The target is the YjbR protein from Kineococcus, or possibly one domain of it. The binder is a 64-residue minibinder with two helices joined by a loop.

Target sequence: MCFAREGGRASVPGMATYDDVARIAAGLAEVGEGERRGGRAWAVAGQDFAWERPFTKADVKRFRAADPPVEAPAGPILAIACADLAEKDAVLAQGVPGVFDTQHFRGYPAYLVALERVSDEDLRTALQDGWAAKAPDRLLP

Starting binder sequence: MTEEEELFQEYLIAVRRGQELKREYDRRIRRGLHDERSRALARAMAIVRGIIFYLRYLRRAAAA

Modelled complex:
Amino acid sequence: MCFAREGGRASVPGMATYDDVARIAAGLAEVGEGERRGGRAWAVAGQDFAWERPFTKADVKRFRAADPPVEAPAGPILAIACADLAEKDAVLAQGVPGVFDTQHFRGYPAYLVALERVSDEDLRTALQDGWAAKAPDRLLP
Amino acid sequence: MTEEEELFQEYLIAVRRGQELKREYDRRIRRGLHDERSRALARAMAIVRGIIFYLRYLRRAAAA
């Protein structure tokens, strides 16, 4: 059971960028930066755990057509890998501001982060979790 | 070490333990072994998954 929380969270969103992602990811063991579908990607020991995932125009249209309609998150979008769908479901259930899923991503073991909405602390935690999901055993204590 | 750092280390320990259990369980299932040992592994995996979920919660609470 999550401890009750209201809009009194102390963390303030920092309007994160992909450069901020790179800085945080570089602090994790054996992280390399590469490319995935024309955008930046971050891998641990060759396994992608985070990558640029911007919305297409079609994605935005789907948000607007939803019932009820929802505003598409603005700004840069980051994908974070999970070990499996159970992990993804648990993360989404936490209700972290800026963390979300889409119909297109349903059934895929990754979730999305709106960098303009997520706090610095929650972005760091998301990157750590993605890294842990893909890290080989030798990097885990 | 900060509480947040300690919880991250505990989280990683739990993740590794879950992976170890899953590898042994998967090996047994591939061989068609659905015996008491395989069921015990499944129960241990479920317990470790619960610990991982709880540690996620604690880490996020500590970061706030």
């Amino acid at each position: 059971m999550c401890f009750a929380r209201e809009g009194g969270r102390a963390s303030v969103p920092g309007m994160a960028t992909y450069d901020d992602v790179a800085r945080i990811a570089a602090g994790l063991a054996e992280v390399g930066e590469g490319e995935r579908r024309g955008g930046r990607a971050w891998a641990v020991a060759g396994q992608d755990f985070a990558w640029e995932r911007p919305f297409t125009k079609a994605d935005v249209k789907r948000f607007r057509a939803a019932d009820p309609p929802v505003e598409a998150p603005a700004g840069p979008i980051l994908a974070i890998a999970c070990a499996d769908l159970a992990e993804k479901d648990a993360v989404l259930a936490q209700g972290v501001p800026g963390v979300f899923d889409t119909q297109h991503f349903r059934g895929y073991p990754a979730y999305l982060v709106a960098l303009e909405r997520v706090s610095d602390e929650d972005l760091r935690t998301a990157l750590q979790d993605g890294w842990a999901a893909k890290a080989p055993d030798r990097l885990l204590p | 070490m900060t509480e947040e750092e300690e919880l991250f280390q505990e989280y990683l320990i739990a993740v590794r333990r879950g992976q170890e259990l899953k590898r042994e369980y998967d090996r047994r299932i591939r061989r068609g072994l659905h015996d008491e040992r395989s069921r015990a592994l499944a129960r241990a995996m479920a317990i470790v998954r619960g610990i991982i979920f709880y540690l996620r919660y604690l880490r996020r609470a500590a970061a706030a």

The site is mostly helical. On the target, it takes in the stretch from Asp84 to Val96, the helix from Glu121 to Lys134, and the tail that ends in Leu140 and Pro141. Acidic side chains lie among nonpolar ones across this surface.

All structures and binding effects described here are computed, and none has been measured. Each variant is compared with the baseline, meaning the best design up to that point, beginning with the starting binder.

## Glycine at position 60

Q: The binder's Arg60, in its second helix, lies against the target's Val96 and forms a salt bridge with Asp122. What does R60G do?

A: Computed binding goes down sharply, and the baseline stands. Gly60 only grazes the target's Arg9, and a new hydrogen bond from the binder's Arg16 to the backbone of the target's Pro141 does not make up for the change. Glycine gives up both the charge and the side-chain surface, and it may also loosen the helix.

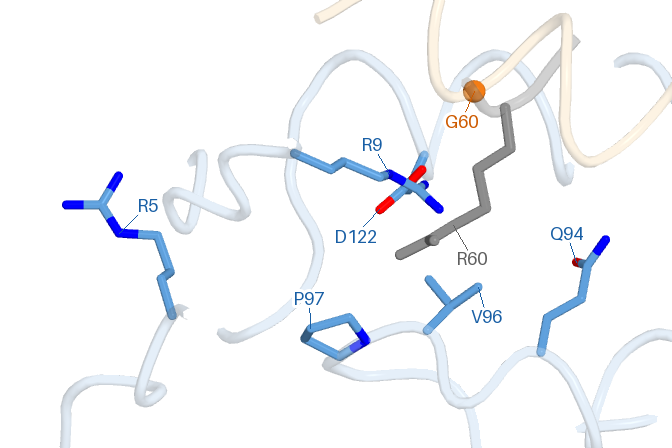
R60G is shown near the target's Val96, Asp122 and Arg9, with the old side chain in gray, the new residue in orange and target residues in blue. These views use one predicted model apiece and draw its polar contacts as dashes; a bond that most other predictions lack is treated as absent in the text.

## Leucine at position 60

Q: What if the same Arg60, with its contacts to the target's Val96 and Asp122, is replaced through R60L?

A: This variant scores below the baseline too, though the predicted loss is smaller than with glycine. Leu60 rests on the target's Thr125, and the binder's Arg56 gains contact with the target's Asp129. Leucine probably preserves some packing and helix stability, but it cannot pair with an acid. Arg60 stays.

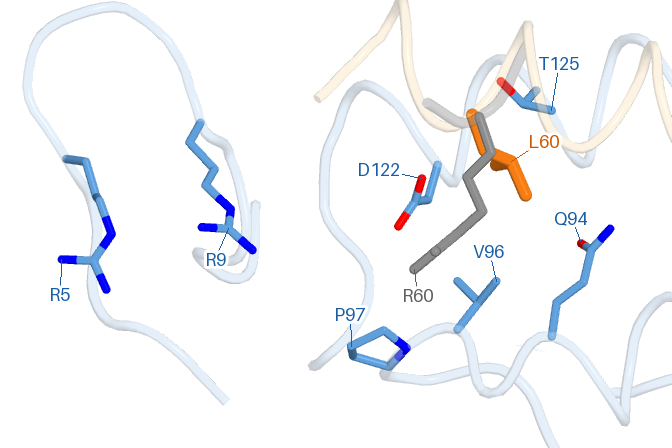
R60L is shown with the target's Val96, Asp122 and Thr125.

## Positions 10 and 33

Q: The binder's Glu10, in the first helix, and Leu33, in the loop, have no lasting contact with the target. How do E10L and L33E fare together?

A: Computed binding goes up, and the pair enters the baseline. Neither new residue settles against the target, so the contacts do not explain the gain. Leucine suits a helix and glutamate suits a loop in water, so the binder's own fold may benefit. Neither substitution can be credited separately.

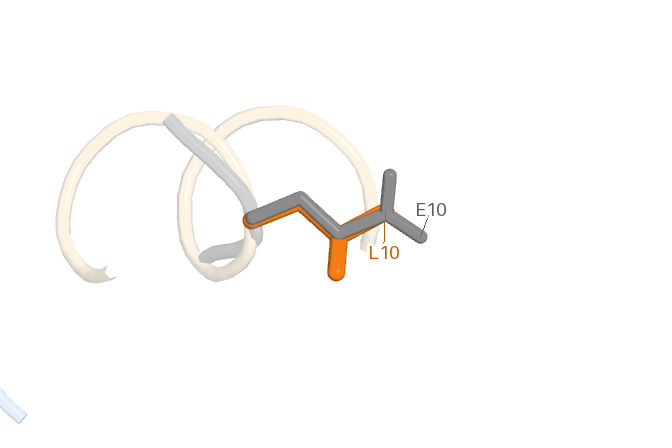
E10L is shown with no target residue near enough to be drawn.

## Tyrosine at position 16

Q: In the binder's first helix, Arg16 lies along the target's Leu140 and hydrogen-bonds to its backbone. What follows from R16Y?

A: The substitution is predicted to be very harmful and is dropped. The variant cannot be placed on the target with confidence, so its contacts are unknown. A plausible reading is that a flexible arginine can follow the tail and reach its backbone oxygen, whereas a rigid ring cannot.

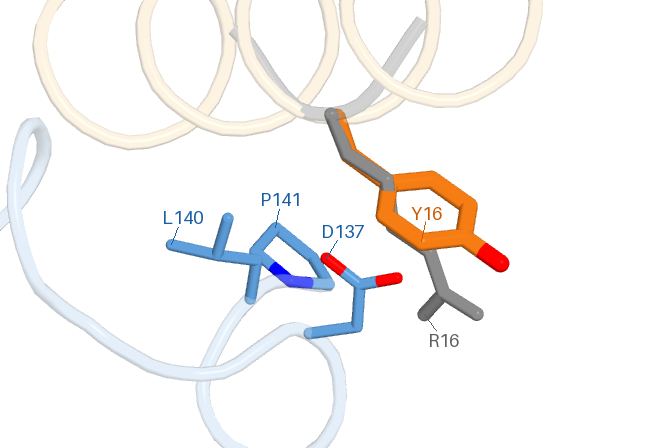
R16Y is shown beside the target's Asp137, Leu140 and Pro141.

## Methionine at position 59

Q: From the binder's second helix, Arg59 makes a hydrogen bond to the target's Gln128 and a salt bridge with Asp129. What is the effect of R59M?

A: It is computed to be unfavorable, so Arg59 remains. Met59 finds no regular partner. The binder's Tyr11, Val15 and Gln19 gain contact with the target's Ala132, while its Phe53, Arg56 and Arg60 lose their packing with the target's Glu87, Val91 and Val96, respectively. Arg59's polar bonds seem to help seat the second helix, and methionine cannot supply them.

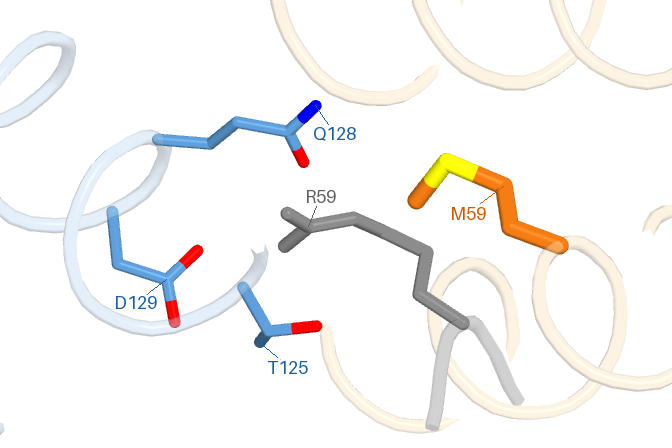
R59M is shown with the target's Thr125, Gln128 and Asp129.

## Positions 11 and 12

Q: In the binder's first helix, Tyr11 touches the target's Asp129, and Leu12 nestles among Trp131, Leu140 and Pro141. What happens with Y11E and L12R together?

A: The variant scores far below the baseline in the prediction and is set aside. No reliable bound arrangement emerges. Glu11 would bring a negative charge near the target's Asp129, and Arg12 would push a charge into a nonpolar patch. Either could be responsible, or both.

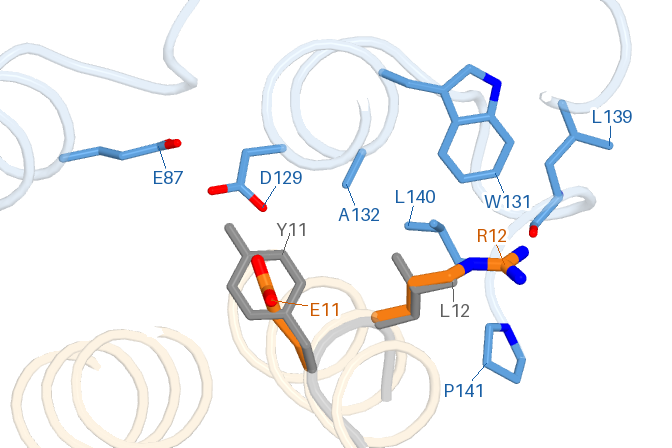
Y11E and L12R are laid onto the earlier design's pose, near the target's Asp129, Trp131, Leu140 and Pro141.

## Lysine at position 56

Q: The binder's Arg56, in the second helix, forms salt bridges with the target's Glu87 and Asp129 and leans on Val91 and Gln94. How does R56K compare?

A: Computed binding is essentially unchanged, and the baseline keeps arginine. Lys56 holds both salt bridges and lies against Glu87, without the contacts to Val91 and Gln94. Arginine's particular head group appears to be dispensable here.

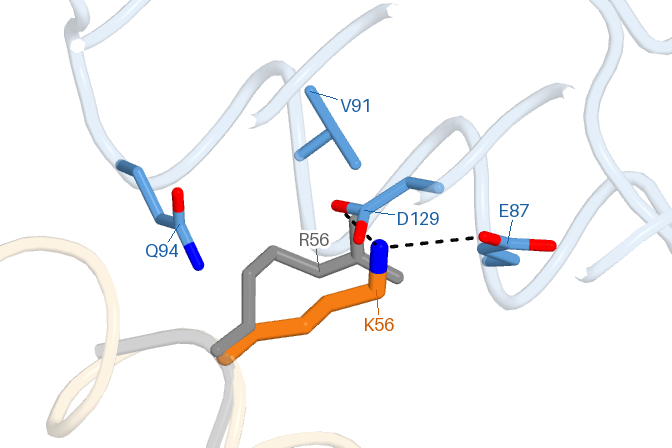
R56K is shown among the target's Glu87, Val91, Gln94 and Asp129.

## Positions 49 and 63

Q: In the binder's second helix, Arg49 pairs with the target's Asp84 and touches Ala86, while Ala63 sits against Glu121. What do R49Q and A63L do together?

A: Computed binding goes down steeply, and neither is kept. Gln49 has no persistent hold on the target, while Leu63 still meets Glu121. The lost salt bridge is the likelier cause, but a bulky leucine beside an acid could also contribute, and this variant cannot separate the two.

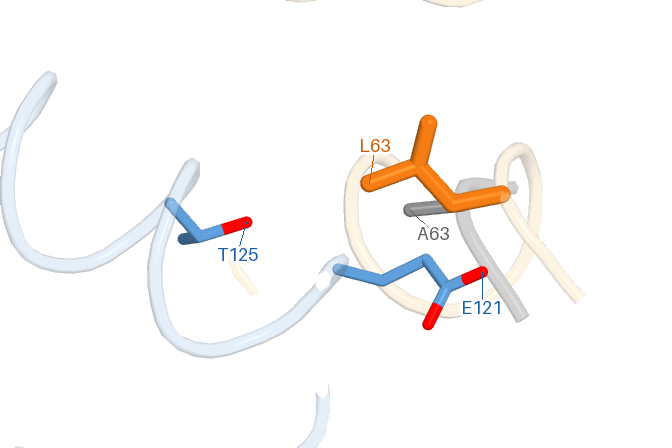
A63L is shown next to the target's Glu121 and Thr125.

## Methionine at position 56

Q: The binder's Arg56 still bridges the target's Glu87 and Asp129 and touches Val91 and Gln94. What comes of R56M?

A: The substitution is predicted to be helpful and joins the baseline. Met56 lies against Glu87 and Asp129 without any salt bridge. The binder's Arg60 trades the target's Val96 and Asp122 for packing with Thr125 and a salt bridge with Asp129. Elsewhere, the binder's Tyr11 gains contact with the target's Ala132, and its Arg49 loses contact with Ala86.

Arginine, lysine and methionine all offer a long, flexible chain, so that may matter more here than charge. Removing the charge may also ease repulsion among the binder's arginines and free Asp129 for Arg60.

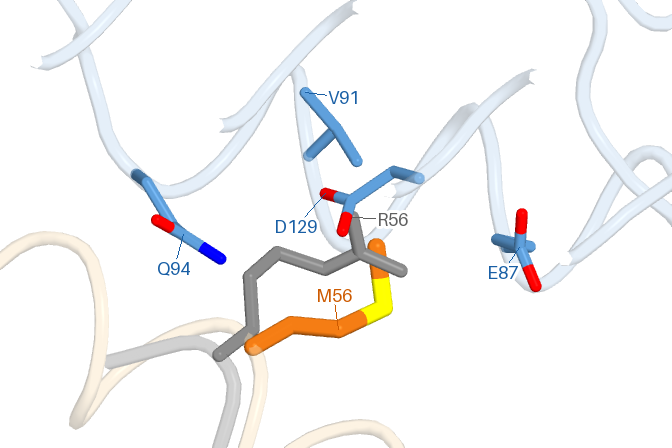
R56M is shown with the target's Glu87, Val91, Gln94 and Asp129.

## Leucine at position 53

Q: The binder's Phe53, in the second helix, covers the target's Ala86, Glu87 and Ala90. What does F53L change?

A: It is predicted to be harmless but no help, so Phe53 stays. Leu53 reaches only Glu87. The binder's Arg60 picks up the target's Val91, and its Met56 loses touch with Asp129. This shallow surface apparently accepts a smaller nonpolar side chain.

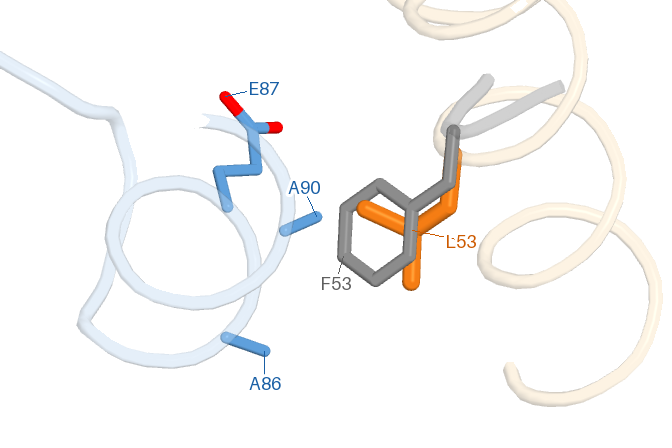
F53L is shown facing the target's Ala86, Glu87 and Ala90.

## Histidine at position 8

Q: Early in the binder's first helix, Phe8 rests against the target's Gln128. How does F8H fare?

A: It is computed to be strongly unfavorable and is discarded. His8 still meets Gln128, but the binder's Leu12, Met56 and Arg60 lose their packing with the target's Trp131, Asp129 and Thr125, respectively, and Arg60 returns to Val96. The smaller, more polar ring may support the neighboring nonpolar contacts less well, letting the interface shift.

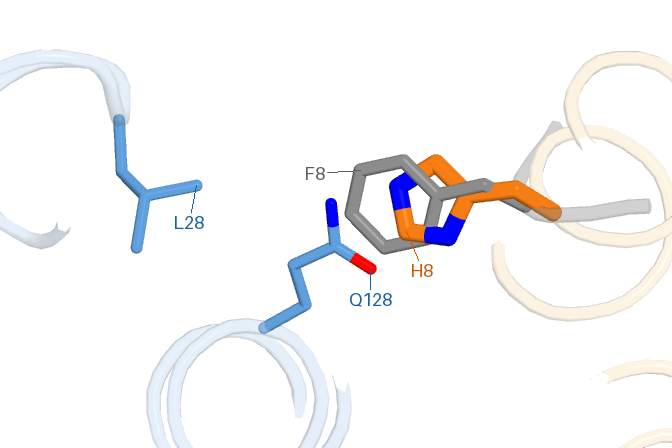
F8H is shown with the target's Leu28 and Gln128.

## Arginine at position 19

Q: The binder's Gln19, in the first helix, only brushes the target's Ala132, Ala135, Asp137 and Leu140. What is the result of Q19R?

A: The variant scores above the baseline in the prediction and replaces it. Arg19 hydrogen-bonds to the backbone of the target's Ala132, Ala133 and Ala135, forms a salt bridge with Asp137 and lies along Leu140. Backbone oxygens are left exposed where a helix ends, and arginine probably has the reach and the positively charged donor group to engage them.

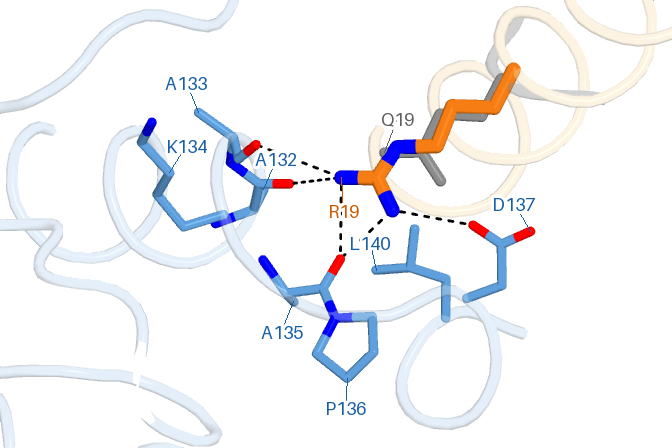
Q19R is shown by the target's Ala132, Ala133, Ala135, Asp137 and Leu140.

## Arginine at position 64

Q: Ala64, at the binder's C-terminus, makes only glancing contact with the target's Arg9. What does A64R do?

A: Computed binding holds about level, and the substitution is not adopted. Arg64 has no consistent partner on the target and probably points into solvent.

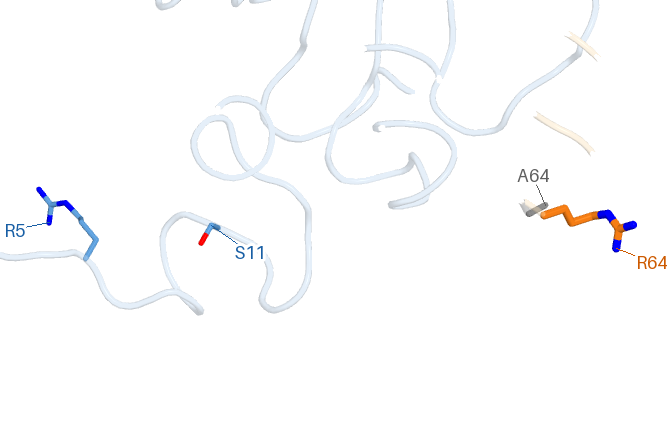
A64R is shown near the target's Arg5 and Ser11.

## Arginine at position 9

Q: The binder's Gln9, in the first helix, just skims the target's Pro141. What happens with Q9R?

A: The variant scores about even with the baseline in the prediction, so Gln9 remains. Arg9 does settle against Pro141, but this contact at the rim seems to add little.

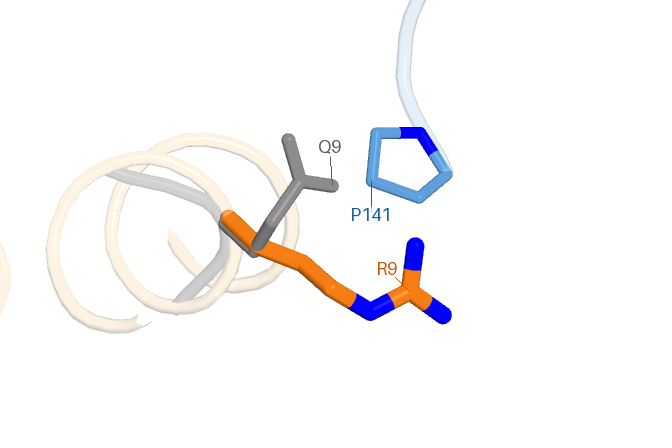
Q9R is shown beside the target's Pro141.

## Tryptophan at position 19

Q: The binder's Arg19 bonds to the backbone of the target's Ala132, Ala133 and Ala135, pairs with Asp137 and touches Leu140. What follows from R19W?

A: Computed binding goes down by a wide margin, and Arg19 is retained. Trp19 makes only faint contact with Ala133, Asp137 and Leu140, and the binder's Leu12 also loses Leu140. As with glutamine, the network of polar bonds is missing, which suggests that bulk cannot stand in for charge and well-placed donors.

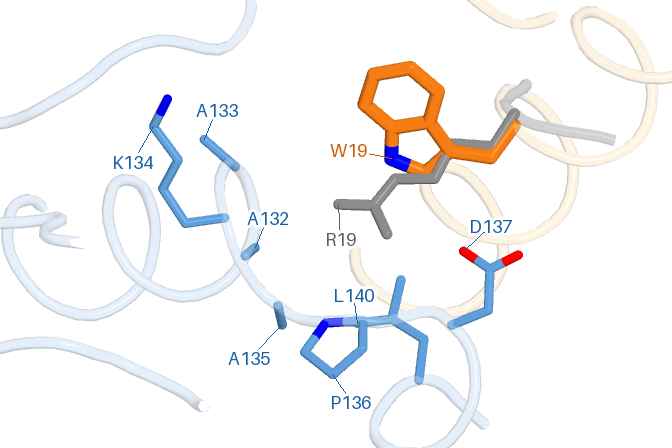
R19W is shown with the target's Ala132, Ala133, Ala135, Asp137 and Leu140.

## Threonine at position 57

Q: In the binder's second helix, Tyr57 lightly brushes the target's Gln94. What is the effect of Y57T?

A: It is computed to be neutral, leaving the baseline as it is. Thr57 is just as marginal against Gln94, and the binder's Arg60 regains a salt bridge with the target's Asp122. The ring appears to contribute little.

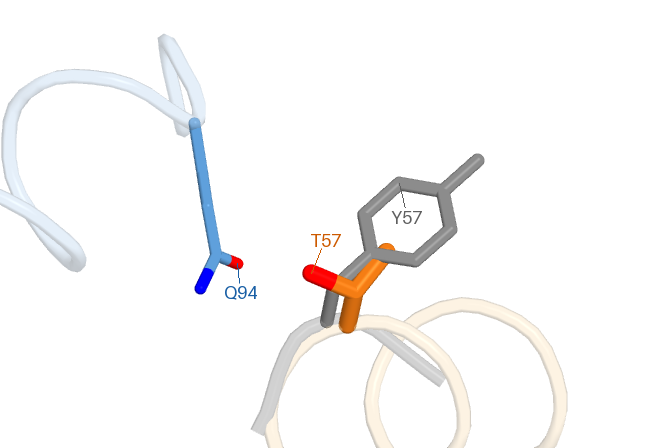
Y57T is shown next to the target's Gln94.

## The resulting design

The best design overall carries E10L, Q19R, L33E and R56M. Its predicted binding is far above that of the starting binder, and its interface is modelled with confidence.

Final binder sequence: MTEEEELFQLYLIAVRRGRELKREYDRRIRRGEHDERSRALARAMAIVRGIIFYLMYLRRAAAA

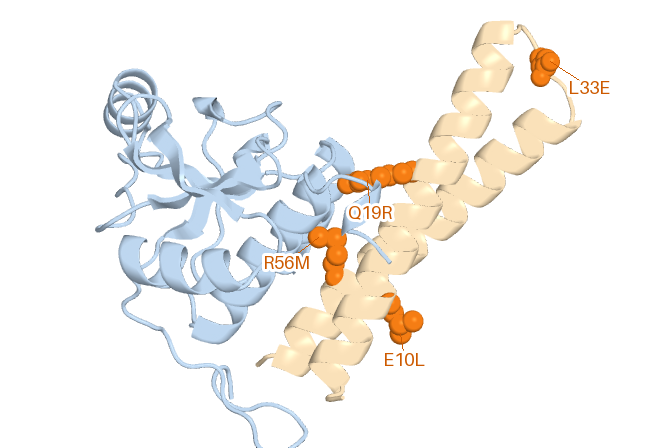
The whole final complex is shown with the target in pale blue, the binder in pale orange and the side chains that differ from the start as orange spheres.

## What this target wants

On the binder's first helix, the predictions favor arginine at positions 16 and 19, where it can bond to the backbone of the target's helix end and tail, with Arg19 also pairing with Asp137. They favor phenylalanine at position 8, against the target's Gln128. The binder's Tyr11 and Leu12 are best kept as well, the leucine sitting among the target's Trp131, Leu140 and Pro141, although these two are tested only together.

On the second helix, the predictions favor arginine at positions 59 and 60, near the target's Asp129, and an uncharged methionine at position 56. The binder's Arg49 probably matters for its salt bridge with the target's Asp84. Position 53 accepts phenylalanine or leucine, and positions 9, 57 and 64 tolerate the substitutions tried. Away from the interface, the binder's Leu10 and Glu33 are favored as a pair.

The changes to avoid, according to the predictions, are aromatic rings in place of the binder's Arg16 or Arg19, histidine for Phe8, charges at positions 11 and 12 together, R49Q combined with A63L, and loss of the charge at position 59 or 60.